Client: The target is attacin from Bombyx mori: QAGSFTVNSDGTSGAALKVPLTGNDKNVLSAIGSADFNDRHKLSAASAGLALDNVNGHGLSLTGTRIPGFGEQLGVAGKVNLFHNNNHDLSAKAFAIRNSPSAIPNAPNFNTLGGGVDYMFKQKVGASLSAAHSDVINRNDYSAGGKLNLFRSPSSSLDFNAGFKKFDTPFYRSSWEPNVGFSFSKFF

The starting minibinder is: NIDPDFTNDELLDRFRRIFRRFIRFAERRAAQGSRLFARLARFFRGVEGPFMPRIRGFFDLRDALA

Predicted starting complex, target first:
């Protein structure tokens, strides 16, 4: 598969890789990894895992993540392609994460459950929505985003991304926080 | 590790050209008084200039893994 590197207007960045391990004409198993960096260019998250992808656009993944200053996460995610033709691609996703805040004394583990939808028109313009809930801390997270493909070749792409995020807890409701970025990708 | 269309140097040159158009647009809007586009122009210039070597390095790493 591919590698991508994203740079965002808030100073954060990230890299992701997906390397096929084995498969057949229907299903491919890949190793996946990623690293995110904060606005001071220090590592803010690193992950490694496995992804199983079906030729019809469905997927399942298992990922372990380390977040300096917080702890570890173990996550499972699934994706189904709901609709696909020459012009339109619509998929839904769901995920569950077990959070272990090992760097915070006496903090309990907690779960995050969420999902979203992704839409793409002619591999040119996309939109996405997602929501998640974390128990124990009673936090909701929401995001909405858009994507515009600026360049594409058989083996590469450049995309512009824009989005908004917010969160709510019992004691605080954030504003919608905008961000824009660019993703640079290369495919096998 | 074959890209039938472009080498990594050719890809980055294409990317820089796209960013120069974005920079020109953002700087025109900033000259008209938009603080938002002034911020975006600085971001675009940061990507077009000093960040491109990091993207090249990542692409070279990806090529080595294939």
């Amino acid at each position: 598969q591919a590698g991508s590197f994203t740079v965002n207007s808030d100073g954060t960045s990230g890299a992701a890789l997906k390397v096929p391990l084995t498969g057949n004409d229907k299903n491919v198993l890949s190793a996946i990894g990623s690293a995110d960096f904060n606005d001071r260019h220090k590592l803010s998250a690193a992950s490694a895992g496995l992804a199983l992808d079906n030729v019809n656009g469905h997927g399942l993944s298992l990922t372990g993540t380390r977040i300096p200053g917080f702890g570890e996460q173990l996550g499972v995610a699934g994706k189904v392609n709901l609709f696909h033709n020459n012009n339109h691609d619509l998929s839904a996703k769901a995920f569950a994460i077990r959070n272990s805040p090992s760097a915070i004394p006496n903090a309990p583990n907690f779960n995050t459950l969420g999902g979203g939808v992704d839409y793409m028109f002619k591999q040119k313009v996309g939109a996405s929505l997602s929501a998640a809930h974390s128990d124990v801390i009673n936090r909701n997270d929401y995001s909405a985003g858009g994507k515009l493909n600026l360049f594409r070749s058989p083996s590469s792409s450049l995309d512009f991304n824009a989005g908004f995020k917010k969160f709510d807890t019992p004691f605080y409701r954030s504003s919608w926080e905008p961000n824009v970025g660019f993703s640079f990708s290369k495919f096998f | 590790n074959i890209d039938p269309d472009f080498t990594n140097d050719e890809l980055l040159d294409r990317f820089r050209r796209i960013f120069r158009r974005f920079i020109r647009f953002a700087e025109r809007r900033a000259a008209q008084g938009s603080r938002l586009f002034a911020r975006l122009a600085r971001f675009f210039r940061g990507v077009e200039g000093p960040f491109m070597p990091r993207i090249r390095g990542f692409f070279d790493l990806r090529d080595a893994l294939a």

Consultant: All structures and binding changes here are computed predictions, not measurements.

Client: In the binder, I18 on the first helix touches target F151 and L158, and M52 on the second touches target F184. True or false: I18→N with M52→V changes predicted binding very little.

Consultant: False; predicted binding deteriorates sharply, so the start remains the working design. No reliable pose emerges. A polar asparagine and a shorter valine probably cover this hydrophobic surface poorly, but their effects can't be separated.

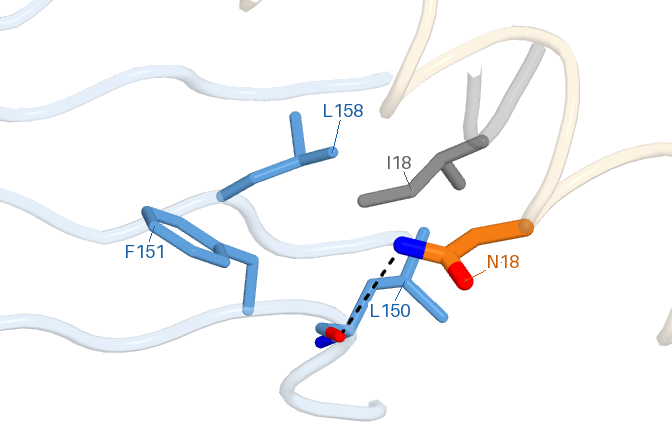
I18→N is shown with target L150, F151 and L158, the old side chain gray, the new one orange and target residues blue. Throughout, dashed lines are the polar contacts of just the one model drawn; some don't hold up in repeat predictions, and the text doesn't count them.

Client: Binder F22, on the first helix, rests against target L150 and F182. Describe the change in predicted affinity from F22→M.

Consultant: Predicted affinity rises, and this becomes the working design. Methionine touches the same residues, so contacts alone don't explain the gain. Its flexible chain may fit between them better than a rigid ring.

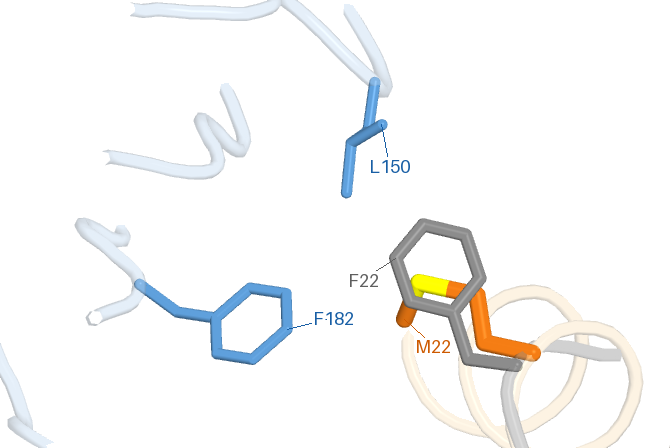
F22→M is shown with target L150 and F182.

Client: Binder L11, on the first helix, contacts target F151 and S156. If we introduce L11→F, should we expect improvement?

Consultant: No, expect a steep decline, so L11 stays. The binder can't be placed with confidence. The site seems to suit leucine and lack room for a bulkier ring.

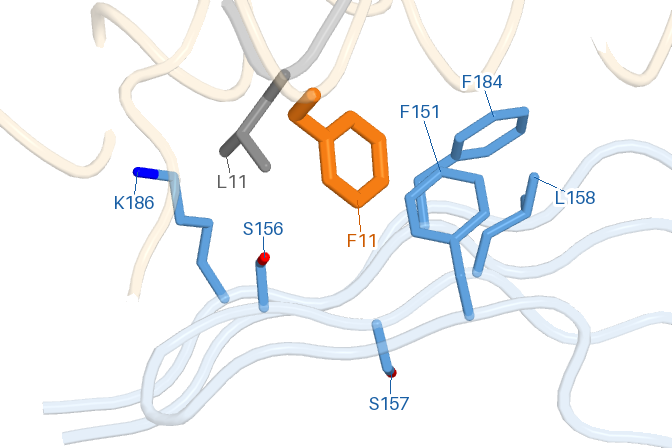
L11→F is shown with target F151, S156, L158 and their neighbors.

Client: Binder R62, on the second helix, touches target L17 and K186 and hydrogen-bonds with Q1, F187 and F188. Can you tell me how binding shifts, if at all, with R62→M plus L11→F, next to target F151 and S156?

Consultant: It shifts far downward in the prediction, and neither mutation is kept. Binder M62 meets target G3, L17, K186 and F188. Binder F11 touches target S156 and K186, while binder F6 loses target F151 and S153. L11→F is the likely cause, given its effect alone.

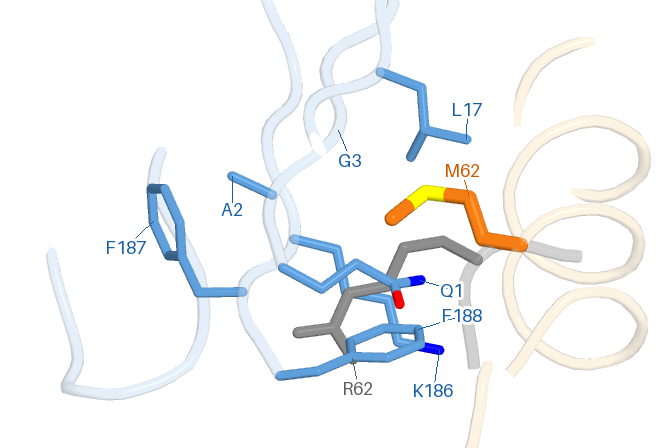
R62→M is shown with target G3, L17, K186, F188 and their neighbors.

Client: Binder D3 is a loop residue with no steady target contact, while R62 lies near target K186. Assess whether D3→L with R62→M damages binding.

Consultant: It doesn't; predicted binding improves, and both join the working design. L3 has no steady contact either. M62 keeps a backbone hydrogen bond to target Q1 and lies against A2, G3, L17, K186 and F188. Removing a positive charge beside target K186 plausibly relieves repulsion, although this design doesn't isolate that effect.

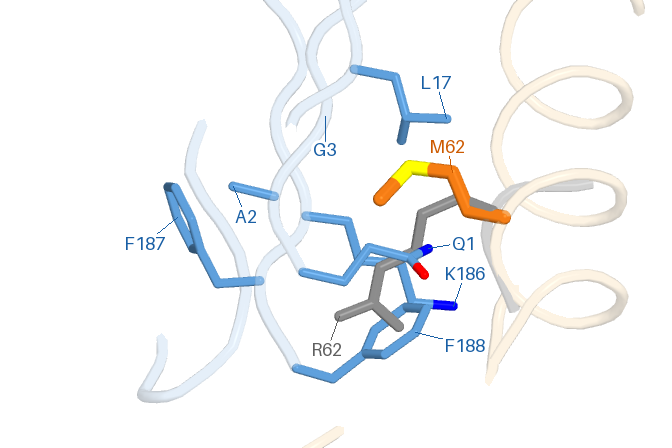
R62→M is shown with target residues including Q1, A2, G3 and K186.

Client: Binder L3 has no regular partner on the target. True or false: L3→E changes predicted binding very little.

Consultant: True, so L3 stays. Glutamate also finds no steady partner. Tolerance of an acid here suggests that the preceding gain owes more to R62→M.

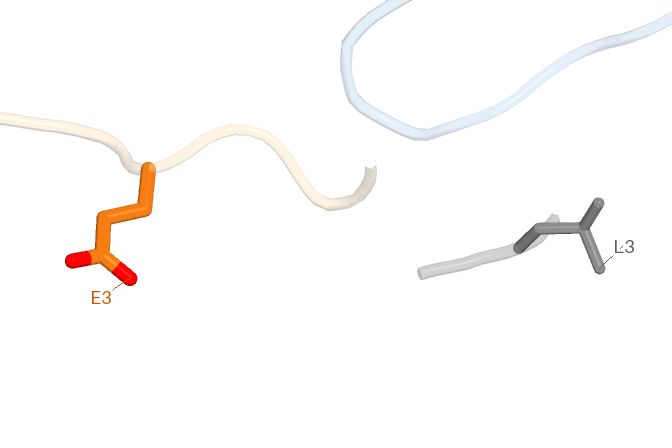
L3→E is shown with the old binder laid onto the new pose and no target residue close enough to draw.

Client: Binder F6, in the opening loop, touches target F151 and S153, and binder F44, on the second helix, touches target F182. Describe the change in predicted affinity from F6→H with F44→Q.

Consultant: Predicted affinity rises slightly, and both are carried forward. H6 only grazes target S153, while Q44 still meets target F182. The contacts don't explain the gain or assign it to either mutation, but neither phenylalanine appears essential.

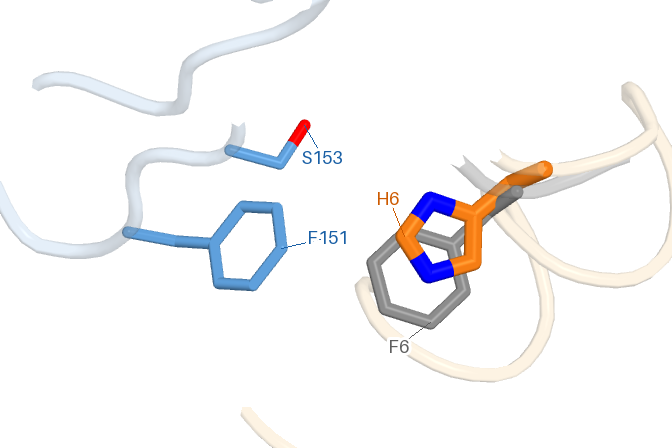
F6→H is shown with target F151 and S153.

Client: Binder L11 now touches target S156, and binder Q44 touches target F182. If we introduce L11→F with Q44→F, should we expect improvement?

Consultant: No, expect a large decline; the working design stands. Both positions keep those partners, but binder D5 loses hydrogen bonds to target S153 and S155, and binder I18 loses target F151. The ring at 11 again seems the likelier problem, perhaps displacing its neighbors.

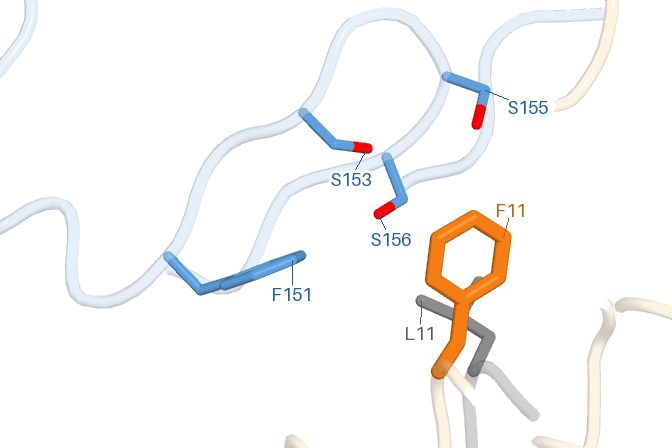
L11→F is shown with target F151, S153, S155 and S156.

Client: On the binder's second helix, F51 contacts target F5, V7 and S13, and F59 contacts target F184, S185 and K186. How does binding shift, if at all, with F51→H and F59→Q?

Consultant: Predicted binding shifts sharply downward, and both are set aside. There is no dependable pose to inspect. More polar side chains probably sacrifice hydrophobic packing on the target's strands, though either mutation could dominate.

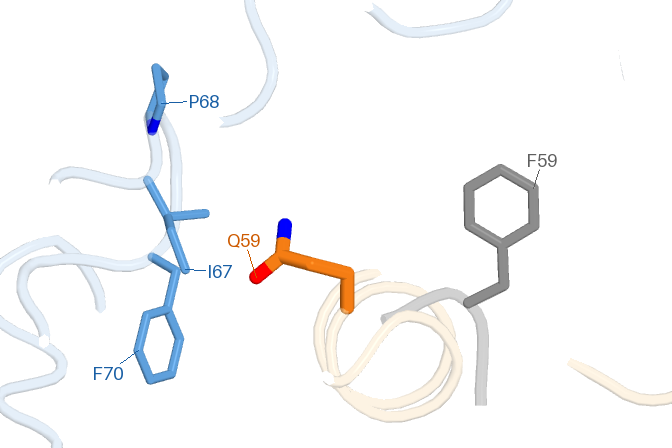
F59→Q is shown with target I67, P68 and F70, the old binder laid onto the new pose.

Client: Binder I2, in the opening loop, touches target P154 and S155. Binder M62 lies against target A2, G3, L17, K186 and F188, with a backbone hydrogen bond to Q1. Assess whether I2→S with M62→L damages binding.

Consultant: It doesn't; predicted binding is stable, and the working design is unchanged. Binder S2 has no steady partner, and L62 keeps only target G3 and F188. New contacts elsewhere, including binder L11 with target F151 and binder L65 with target L17, may compensate. Like methionine, leucine puts no positive charge beside target K186.

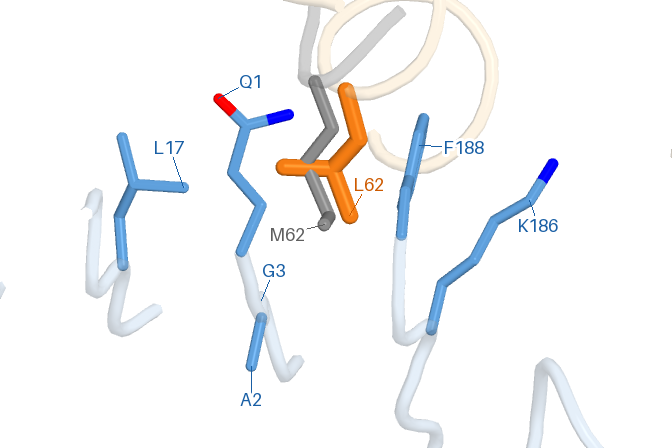
M62→L is shown with target Q1, A2, G3, L17, K186 and F188.

Client: Binder L11 sits by target S156, and binder F51 by target F5, V7 and S13. True or false: L11→F with F51→E changes predicted binding very little.

Consultant: False; predicted binding deteriorates badly, and neither is adopted. The binder's placement is uncertain. Burying a charge against target F5 and V7 should be costly, but L11→F could account for the decline by itself.

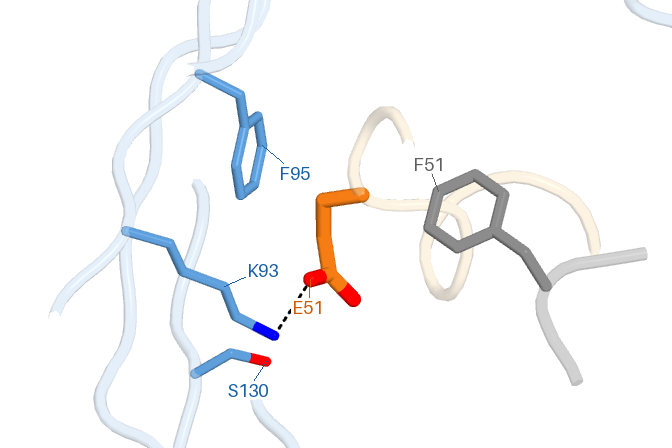
F51→E is shown with target K93, F95 and S130, the old binder laid onto the new pose.

Client: Binder H6 just brushes target S153, while binder F43, on the second helix, spans target V7, N8, S9, V180, G181 and F182. Describe the change in predicted affinity from H6→Y with F43→T.

Consultant: Predicted affinity falls steeply, so H6 and F43 stay. No trustworthy pose results. Threonine is probably too small to cover the patch beneath F43. Since position 6 accepts both phenylalanine and histidine, tyrosine seems the lesser suspect, though neither mutation is tested alone.

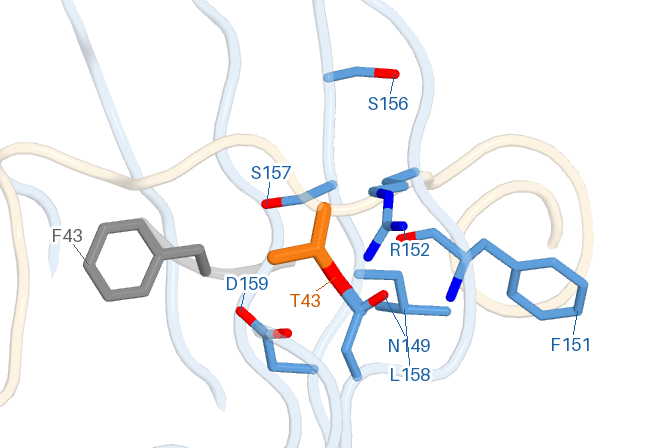
F43→T is shown with target residues including N149, F151, R152 and L158, the old binder laid onto the new pose.

Client: On the binder's first helix, R14 touches target F151, and I18 touches target F151 and L158. If we introduce R14→L with I18→L, should we expect improvement?

Consultant: No, expect no meaningful change, and neither is kept. Both leucines meet target F151, though position 18 loses target L158. Binder D5 loses its hydrogen bonds to target S153 and S155, while binder I2 gains target R152 and S153. Leucine plausibly supplies much the same nonpolar surface as isoleucine or the carbon chain of arginine.

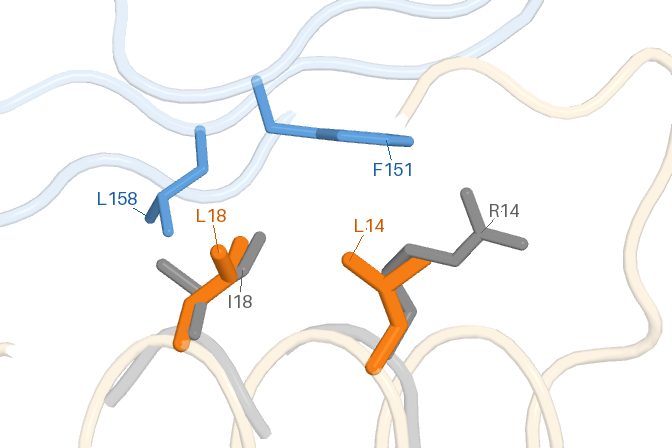
I18→L and R14→L are shown with target F151 and L158.

Client: Binder F59 rests on target F184, S185 and K186. Can you tell me how binding shifts, if at all, with F59→L?

Consultant: Predicted binding shifts far downward, so F59 stays. Leucine retains only target K186, and the binder moves. Binder L11 loses target S156 and binder I18 loses target F151, while the opening loop picks up other contacts. Being hydrophobic seems insufficient here; the broad ring may be needed to reach target F184 and hold the pose.

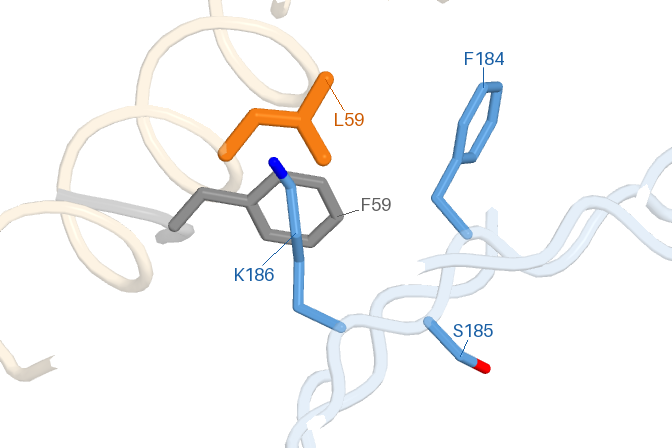
F59→L is shown with target F184, S185 and K186.

Client: Binder I2 contacts target P154 and S155, and binder R14 contacts target F151. Assess whether I2→Y with R14→L damages binding.

Consultant: It doesn't; predicted binding holds steady, and the working design stands. Binder Y2 meets target F188 instead, while binder L14 keeps target F151. The opening loop seems able to trade partners at little cost, and position 14 again appears not to need its charge.

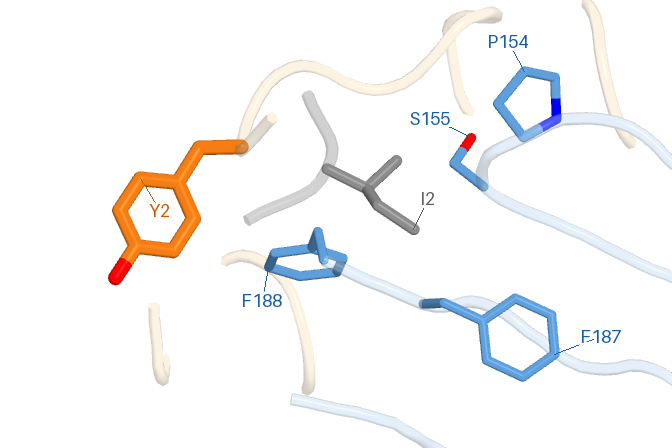
I2→Y is shown with target P154, S155, F187 and F188.

Client: Which design comes out best overall?

Consultant: The one carrying D3→L, F6→H, F22→M, F44→Q and R62→M. It is predicted to bind far better than the start, with a confidently modelled interface. Its sequence is: NILPDHTNDELLDRFRRIFRRMIRFAERRAAQGSRLFARLARFQRGVEGPFMPRIRGFFDLMDALA

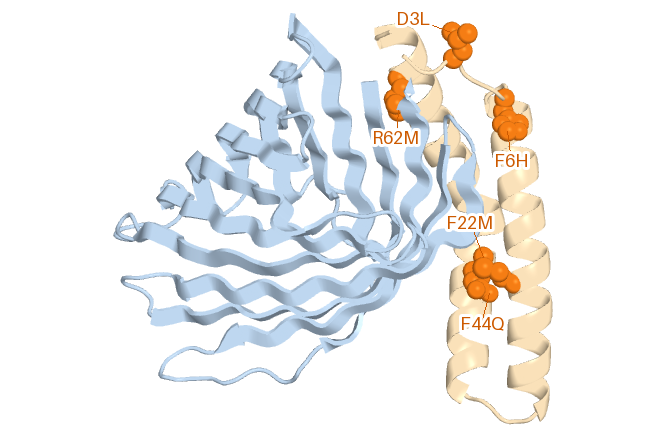
The final complex is shown with the target pale blue, the binder pale orange and side chains that differ from the start as orange spheres.

Client: What does this target want from a binder?

Consultant: The predictions favor two helices laying a hydrophobic face across the target's strands. On the binder's first helix, F15, I18, F19 and M22 cover target L150, F151, L158, F182 and F184. On the second, F43, F51, F58 and F59 spread their rings over the strands near both ends of the target's chain, helped by V47, M52 and I55. Binder N8 and D63 give target K186 a hydrogen bond and a salt bridge. Several of these positions are never varied, so their importance is inferred from contacts alone.

The clearest predicted preferences in the binder are leucine over phenylalanine at 11, methionine over phenylalanine at 22, and phenylalanine over leucine at 59. Paired mutations also point to an uncharged, nonpolar side chain at 62, an aliphatic one at 18, and hydrophobic rings at 43 and 51. Positions 2, 3, 6, 14 and 44 appear more forgiving. The predictions argue against extra bulk at 11, a smaller side chain at 59 and, less certainly, polar replacements at 18, 43 or 51 or a positive charge beside target K186.